User: The target is a GNAT family acetyltransferase from Pseudovibrio: MDIVEFAPEHMEHLLDIWLKASVQAHDFIPSSFWEGMLPAMQDTYLPAARTWVALDNGQPQGFVSLVEDNLAALFVSPDQQGKGIGRLLMSRAKAQSKRLQLTVYKENVSAYGFYLAQGFSVLNEQSDPHTGHPELLMEWVGD

The starting binder is a nanobody, numbered sequentially along its chain: DVQLQASGGGSVQAGGSLRLSCVASQNNVKLAVVGWYRQVPGSQRERVALILFFSVIYAGSVEGRFTISRDNAKNSIYLQMNNLKPEDSAVYYCRARGTESYWGQGTQVTVSS

A model of the two together, with the target as the first chain:
């Protein structure tokens, strides 16, 4: 499993990972919300971030995106979850910054539990203005 | 070539409110991340509020009092500041990021006790 910088040839696979993982993790949100965001992910959000990709024999299995000290995205292909790929991607993110912040839907129990295990703590809870669902703001501080 | 024009600063007594505005000069540039920062002379700029992908993130010192928003049709970014404290006095800068990062000129906010 190699962690490499994002390159344009990865885009199609990353969008597929992002969509499938987002839909799987957010059964409280209609899948059409995530599908509607694909153009923005491709054309606007991913180009503006620093992204690293986990490759297995050249095939993307997950990715992490940072904008400054914000963990904007961390996704692993649904069929590859539970194999430590998320930890590898998080380790790369932590190497880039002394502090990371993120939001996670409170109802996404799996992701919330993962971030707690990675040393994040909850700073507050608020309602997501896009969906109305509660979110947790979480922070990790390195040494 | 994208220019950000910040406005809405001024003087207000503690407990008061101000609304900052920031207008981008080019509407054909996709801005993925927008935010407000503030700086007191002699200190580094600190992030106040950020809209990032689907997330909104606030500094702990302003959480619950400040609200960031954007209006893409007007190429505008706003910061509603309520219950202002003297510690909020600073020059406030808007920032926007697509593939490149852009900063506004800054607008002074002064909160008197």
């Amino acid at each position: 499993m190699d962690i490499v910088e994002f390159a344009p040839e990865h885009m199609e696979h990353l969008l597929d990972i992002w969509l499938k993982a987002s839909v799987q993790a957010h059964d409280f949100i209609p899948s059409s919300f995530w599908e509607g965001m694909l153009p923005a992910m491709q054309d606007t959000y991913l180009p503006a971030a620093r992204t690293w990709v986990a490759l297995d024999n050249g095939q993307p299995q997950g990715f992490v995106s940072l904008v400054e000290d914000n963990l904007a995205a961390l996704f692993v292909s649904p069929d590859q979850q539970g194999k430590g790929i998320g930890r590898l991607l998080m380790s790369r993110a932590k190497a880039q910054s002394k502090r990371l912040q993120l939001t996670v839907y409170k109802e996404n129990v799996s992701a919330y539990g993962f971030y707690l295990a990675q040393g994040f703590s909850v700073l507050n809870e608020q309602s997501d203005p896009h969906t109305g669902h509660p979110e947790l703001l979480m922070e990790w501080v390195g040494d | 070539d994208v220019q950000l024009q910040a406005s809405g600063g001024g003087s207000v007594q503690a407990g008061g409110s101000l609304r900052l505005s920031c207008v981008a000069s080019q509407n054909n540039v996709k801005l993925a991340v927008v935010g407000w920062y503030r700086q007191v002379p002699g200190s580094q700029r600190e992030r106040v509020a950020l809209i990032l992908f689907f997330s909104v993130i606030y500094a702990g010192s302003v959480e619950g009092r400040f609200t960031i928003s954007r209006d893409n049709a007007k190429n505008s970014i706003y910061l509603q500041m309520n219950n202002l404290k003297p510690e909020d006095s600073a020059v406030y800068y808007c920032r926007a990021r697509g593939t490149e990062s852009y900063w506004g000129q800054g607008t002074q906010v002064t909160v008197s006790s």

Where does it sit?

Expert: It lies against the target's helical residues from W18 to A48, the stretch from V67 to N70, and strand and loop residues including T103, Q126 and P129. All structures and outcomes here are computed, with nothing measured experimentally.

User: What does F54H/Y58S do to the nanobody?

Expert: In CDR2, F54 rests against the target's W18, M37, M41 and Y45, while Y58 grazes Q126 and L137. Computed binding goes down sharply, and the variant has no reliable placement. Histidine may be too polar for that hydrophobic patch, though Y58S could contribute.

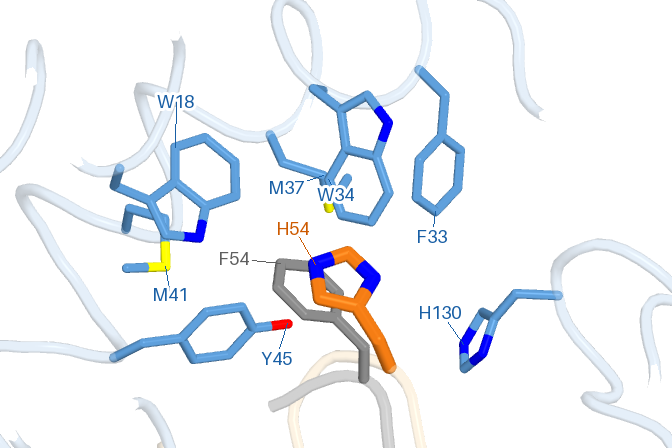
F54H, overlaid on the earlier pose near the target's W18, M37, M41 and Y45, with the old side chain gray, the new orange and target residues blue. Here and below, any dashes link polar atoms that lie close in one sampled model; a bond that most other predictions lack is treated as absent in the text.

User: And L52K/F53Y?

Expert: Both sit in CDR2 and touch the target's V67 and A72; L52 also meets N70, and F53 meets Y45. Predicted binding is far weaker, with no dependable pose. Burying a charge or a hydroxyl here is probably costly.

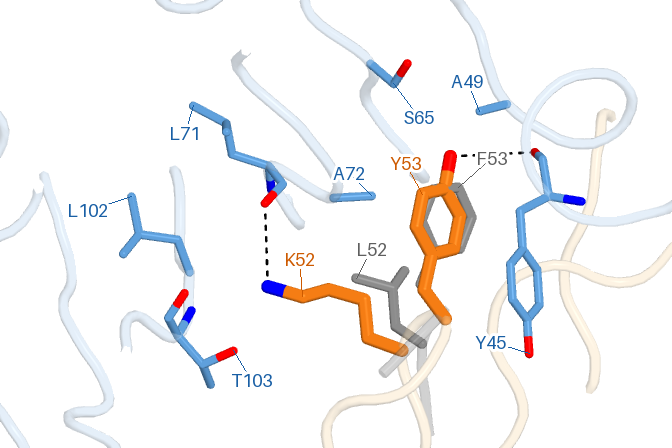
L52K/F53Y with the target's Y45, S65 and A72.

User: What about A32G?

Expert: A32, in CDR1, leans on the target's T44 and Y45. Removing its methyl group is predicted to boost binding, making this the best design so far. Glycine only brushes those residues, but the binder's V33 gains the target's A48, and framework residues Y37 and R47 engage its E68, although R47 loses a hydrogen bond to Q101. The extra room may let the nanobody settle differently.

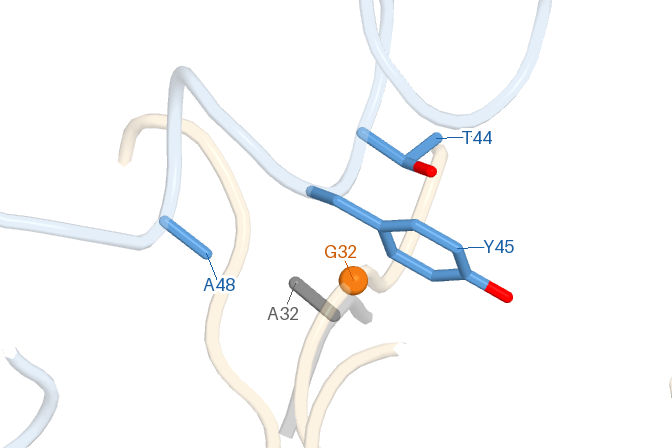
A32G beside the target's T44, Y45 and A48.

User: How does F53M/T99S fare on top of that?

Expert: F53 now lies among the target's M41, Y45, A49, S65, A72 and A73; T99, in CDR3, skims P47. Computed binding goes up, and both substitutions are kept. M53 reaches the target's W18 and M37 alongside M41 and Y45, while the binder's F54 trades M41 and Y45 for W34. S99 still skims P47. Flexible methionine may suit this patch, but the pair doesn't isolate it.

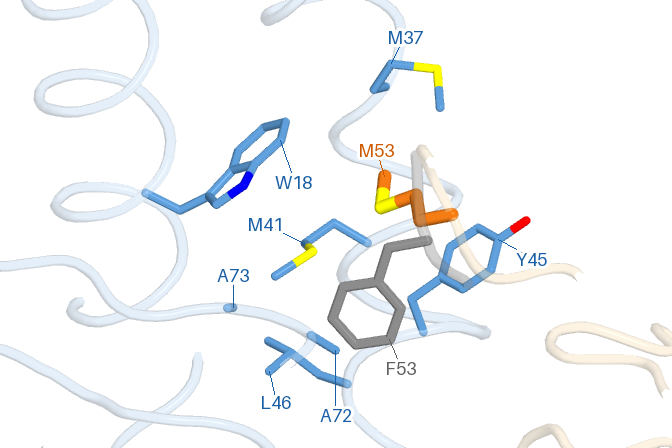
F53M among the target's W18, M37, M41 and Y45.

User: What happens with F54Q/R97K?

Expert: F54 nestles against the target's W18, F33, W34 and M37, and R97 in CDR3 forms a salt bridge with E68. The pair is predicted to impair binding severely. Q54 makes only glancing contacts, and K97 instead hydrogen-bonds to the target's A48 backbone. Losing either the aromatic packing or the salt bridge could be responsible.

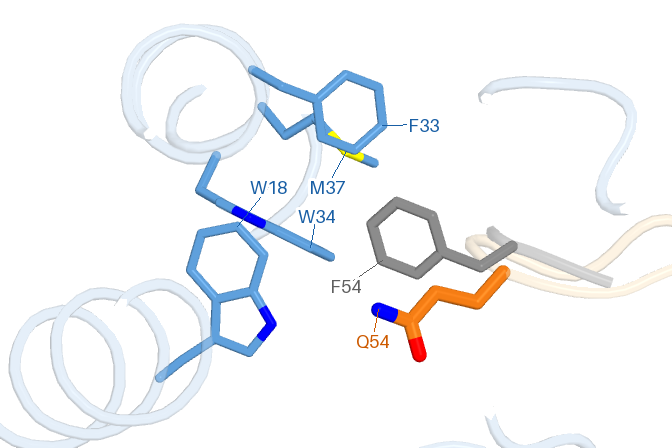
F54Q with the target's W18, F33, W34 and M37.

User: And K30V/G98S?

Expert: K30 in CDR1 grazes the target's T44, and G98 in CDR3 shares a backbone hydrogen bond with A48. Predicted binding is about the same, so neither is kept. V30 has no lasting contact, while S98 retains the bond and adds T44. The changes may be minor or may cancel.

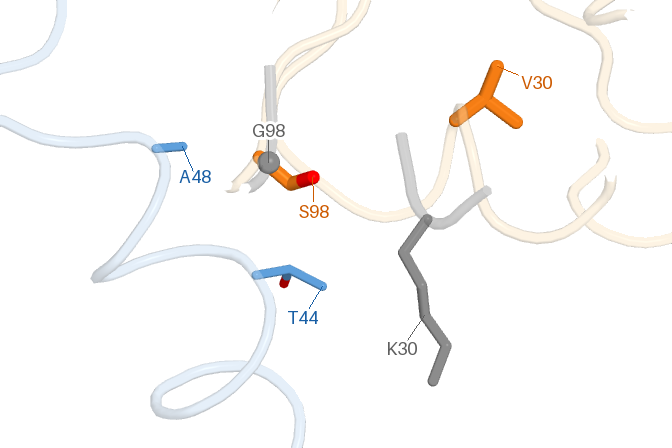
K30V/G98S near the target's T44 and A48.

User: What does S99A do?

Expert: S99 has only light contact with the target's P47. Computed binding is essentially unchanged, and serine stays. Alanine brushes the target's D43 and P47, suggesting the hydroxyl contributes little.

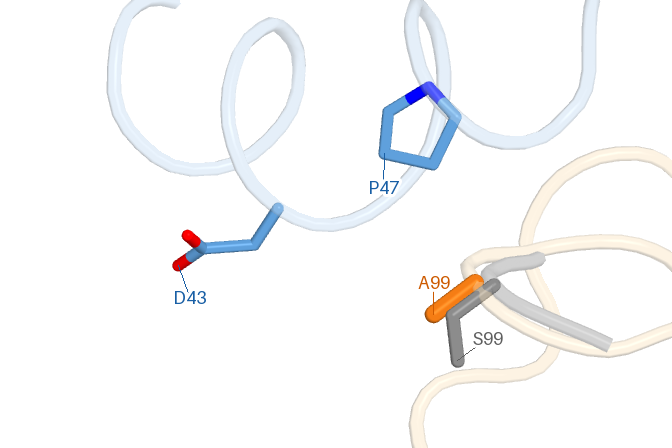
S99A beside the target's D43 and P47.

User: What about M53W/S99F?

Expert: M53 touches the target's W18, M37, M41 and Y45, with S99 at the edge by P47. This variant is expected to hurt binding. W53 hydrogen-bonds to the target's Y45 backbone but leaves W18 and M37 for L46, S65, A72 and A73; F99 merely grazes P47. The large ring may not fit where methionine lies.

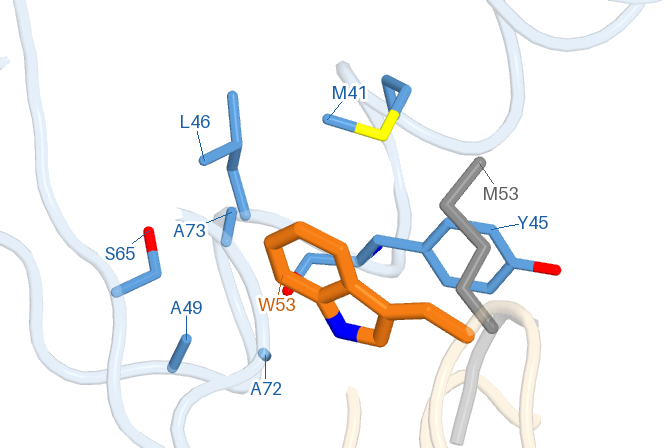
M53W among the target's M41, Y45, L46 and A72.

User: How does L50I/F54S compare?

Expert: L50, in CDR2, skims the target's V67, E68 and N70, while F54 covers W18, F33, W34 and M37. Predicted binding is weaker. I50 keeps the same light contacts, but S54 leaves the hydrophobic patch and only brushes the target's Y105, D128, H130 and E135. The missing ring is the likelier cause.

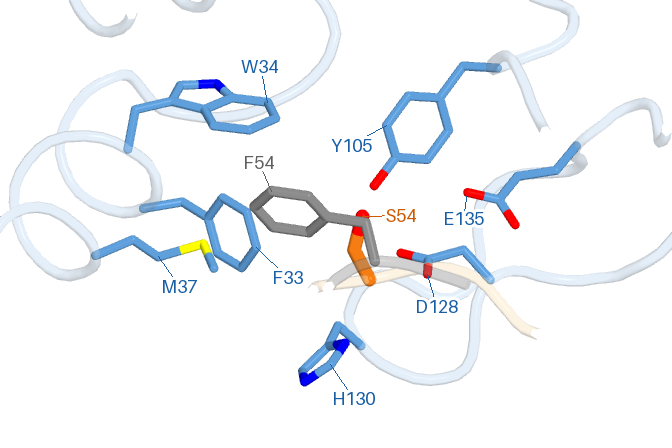
F54S with the target's W34, M37, Y105 and H130.

User: And L50G/R95T?

Expert: Besides L50's light contacts, this involves the salt bridge from R95 in CDR3 to the target's E68. Computed binding falls steeply, and the complex has no trustworthy arrangement. Threonine cannot replace the charge, and glycine may loosen the strand leading into CDR2; either could matter.

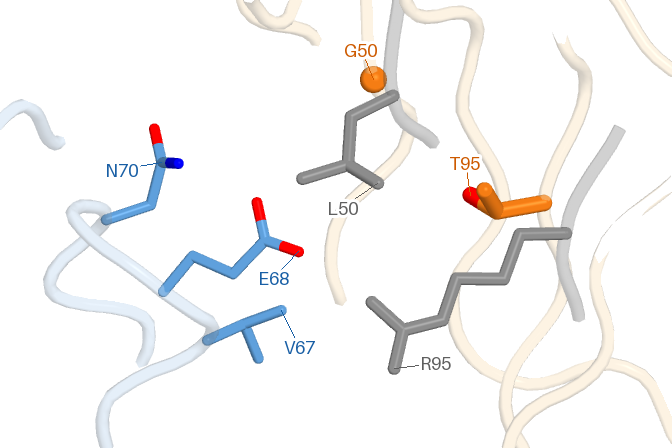
L50G/R95T near the target's V67, E68 and N70.

User: What happens with I57V/G98N?

Expert: I57, in CDR2, lightly meets the target's N70, Q101, T103 and L137, and G98 has its backbone bond to A48. Together they are predicted to improve binding, giving a new best design so far. V57 grazes just N70 and Q101, while N98 keeps the bond and rests on the target's T44. Serine made those same contacts without a gain in K30V/G98S, so the contacts don't fully explain this result.

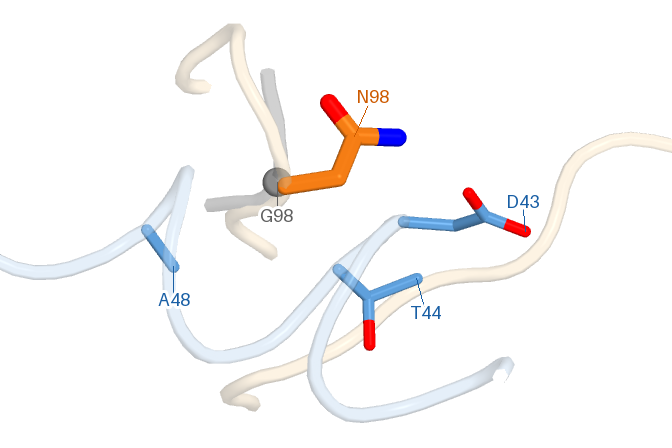
G98N beside the target's D43, T44 and A48.

User: What about F54G/V56T?

Expert: F54 sits on the hydrophobic patch around the target's W34. V56, also in CDR2, touches P129 and hydrogen-bonds through its backbone to Q126. Predicted binding is much weaker. G54 leaves the patch, T56 only skims Q126, and the binder's M53 loses the target's W18, M37 and a backbone hydrogen bond to H130. The loop seems to depend on its nonpolar side chains for seating.

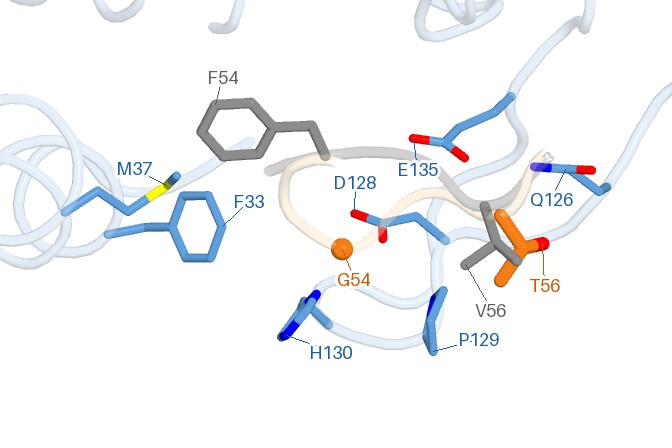
F54G/V56T with the target's F33, M37, Q126 and P129.

User: And S55L/V56I?

Expert: S55, in CDR2, lies against the target's T103, and V56 holds Q126 and P129. The pair is predicted to diminish binding. L55 adds the target's N70, but I56 has no persistent contact, and framework residue E63 loses its hydrogen bond to the target's N124. Added bulk may push this segment away.

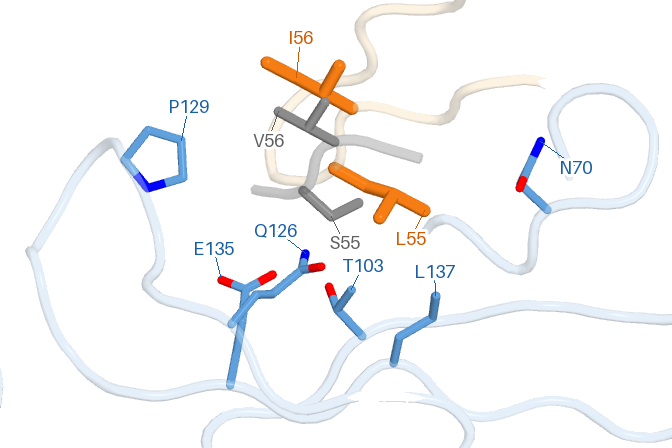
S55L/V56I near the target's N70, T103, Q126 and P129.

User: What does G32P/N98D do?

Expert: G32 brushes the target's T44 and Y45; N98 touches T44 and bonds to the A48 backbone. Computed binding drops a long way, with no credible pose. Proline may distort CDR1, or aspartate may be repelled by the target's nearby D43.

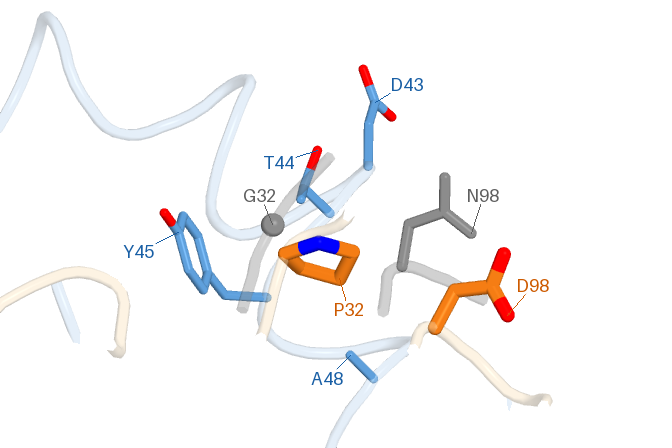
G32P/N98D with the target's D43, T44, Y45 and A48.

User: How does M53F/F54Y fare?

Expert: M53 and F54 share the target's W18 and M37, with M53 also reaching M41, Y45 and H130, and F54 reaching F33 and W34. The combination is expected to hurt binding. F53 shifts toward the target's A49, A72 and A73, and Y54 retains only W34 and M37. Neither touches W18 now, which may account for the loss.

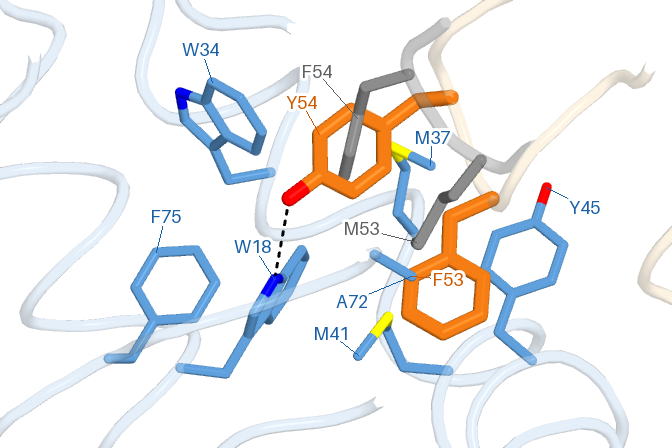
M53F/F54Y among the target's W18, W34, M37 and Y45.

User: And L52I/V56W?

Expert: L52 rests on the target's V67 and N70, and V56 on P129, with its backbone bonded to Q126. Computed binding goes down. I52 keeps the same partners, whereas W56 touches P129 and H130 but loses the Q126 bond. That lost bond is a plausible cause, though isoleucine's different branching could also matter.

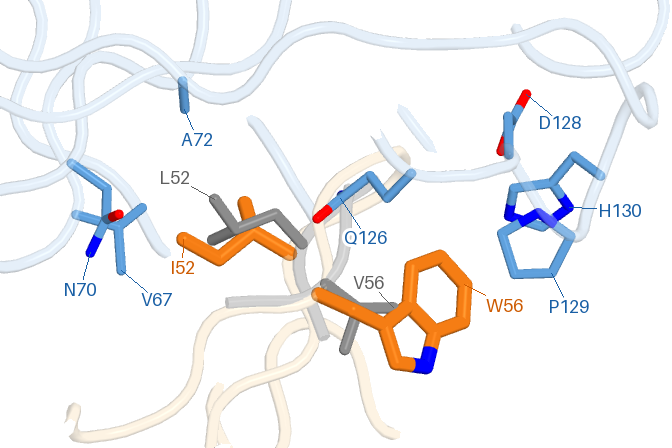
L52I/V56W near the target's V67, N70, Q126 and P129.

User: What about M53F alone?

Expert: M53 spans the target's W18, M37, M41 and Y45, with a backbone bond to H130. The substitution is predicted to impair binding. F53 gives up W18, M37 and H130, turning toward L46, A49, S65, A72 and A73. The binder's F54 also loses the target's W34, and N98 loses T44. This isolates position 53: like tryptophan, the rigid ring seems to take a different pocket and displace other contacts.

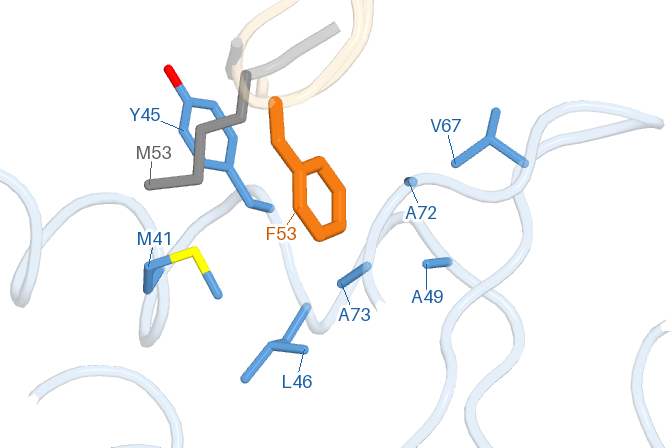
M53F among the target's M41, Y45, A49 and A72.

User: What happens with F54S/N98Y?

Expert: F54 contacts the target's W18, F33, W34 and M37, and N98 contacts T44 and the A48 backbone. Predicted binding is far weaker. S54 again leaves the patch, while Y98 swaps its partners for the target's D43 and P47. The drop exceeds that with L50I/F54S, hinting that tyrosine adds a cost, though the backgrounds differ.

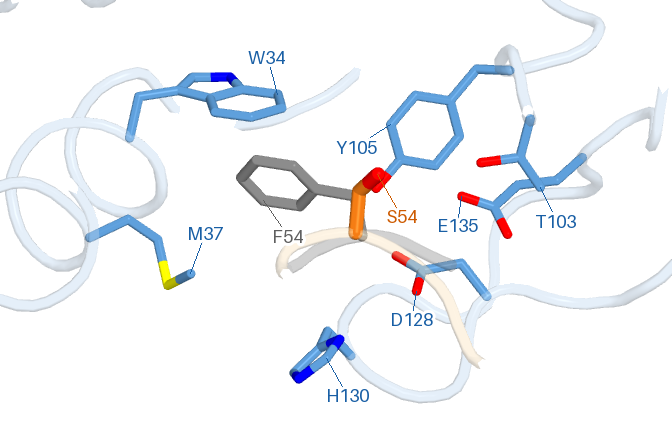
F54S with the target's W34, M37, T103 and E135.

User: Which design comes out best overall?

Expert: The one carrying A32G/F53M/I57V/G98N/T99S, with a confidently modelled interface and much stronger predicted binding than the start: DVQLQASGGGSVQAGGSLRLSCVASQNNVKLGVVGWYRQVPGSQRERVALILMFSVVYAGSVEGRFTISRDNAKNSIYLQMNNLKPEDSAVYYCRARNSESYWGQGTQVTVSS

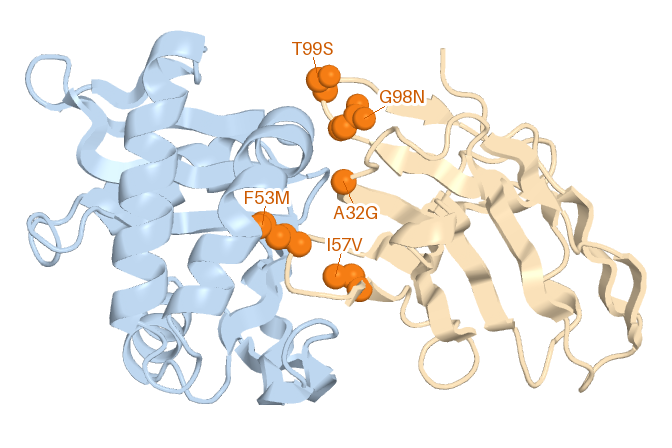
The final complex, with the target pale blue, the binder pale orange and side chains that differ from the start as orange spheres.

User: So what does this target want from a binder?

Expert: The predictions favor flexible methionine at binder position 53 and phenylalanine at 54, together covering the target's W18, F33, W34, M37, M41 and Y45. Beside them, nonpolar L52 and V33 meet the target's V67, while compact S55 and V56 fit against T103, Q126 and P129. The binder's R47, R95 and R97 supply positive charge to the target's E68, with R47 also reaching D69. Near the target's T44 and A48, the predictions favor glycine at 32 and an intact backbone hydrogen bond from 98, where asparagine is favored together with valine at 57. Position 99 accepts serine or alanine.

They disfavor aromatic rings at 53, replacing F54, added bulk at 55 and 56, and losing the arginines facing E68. Variants with lysine at 52, glycine at 50, proline at 32, or aspartate or tyrosine at 98 also have much weaker predicted binding. Apart from M53F, these warnings rest on paired substitutions, so the individual causes remain inferences.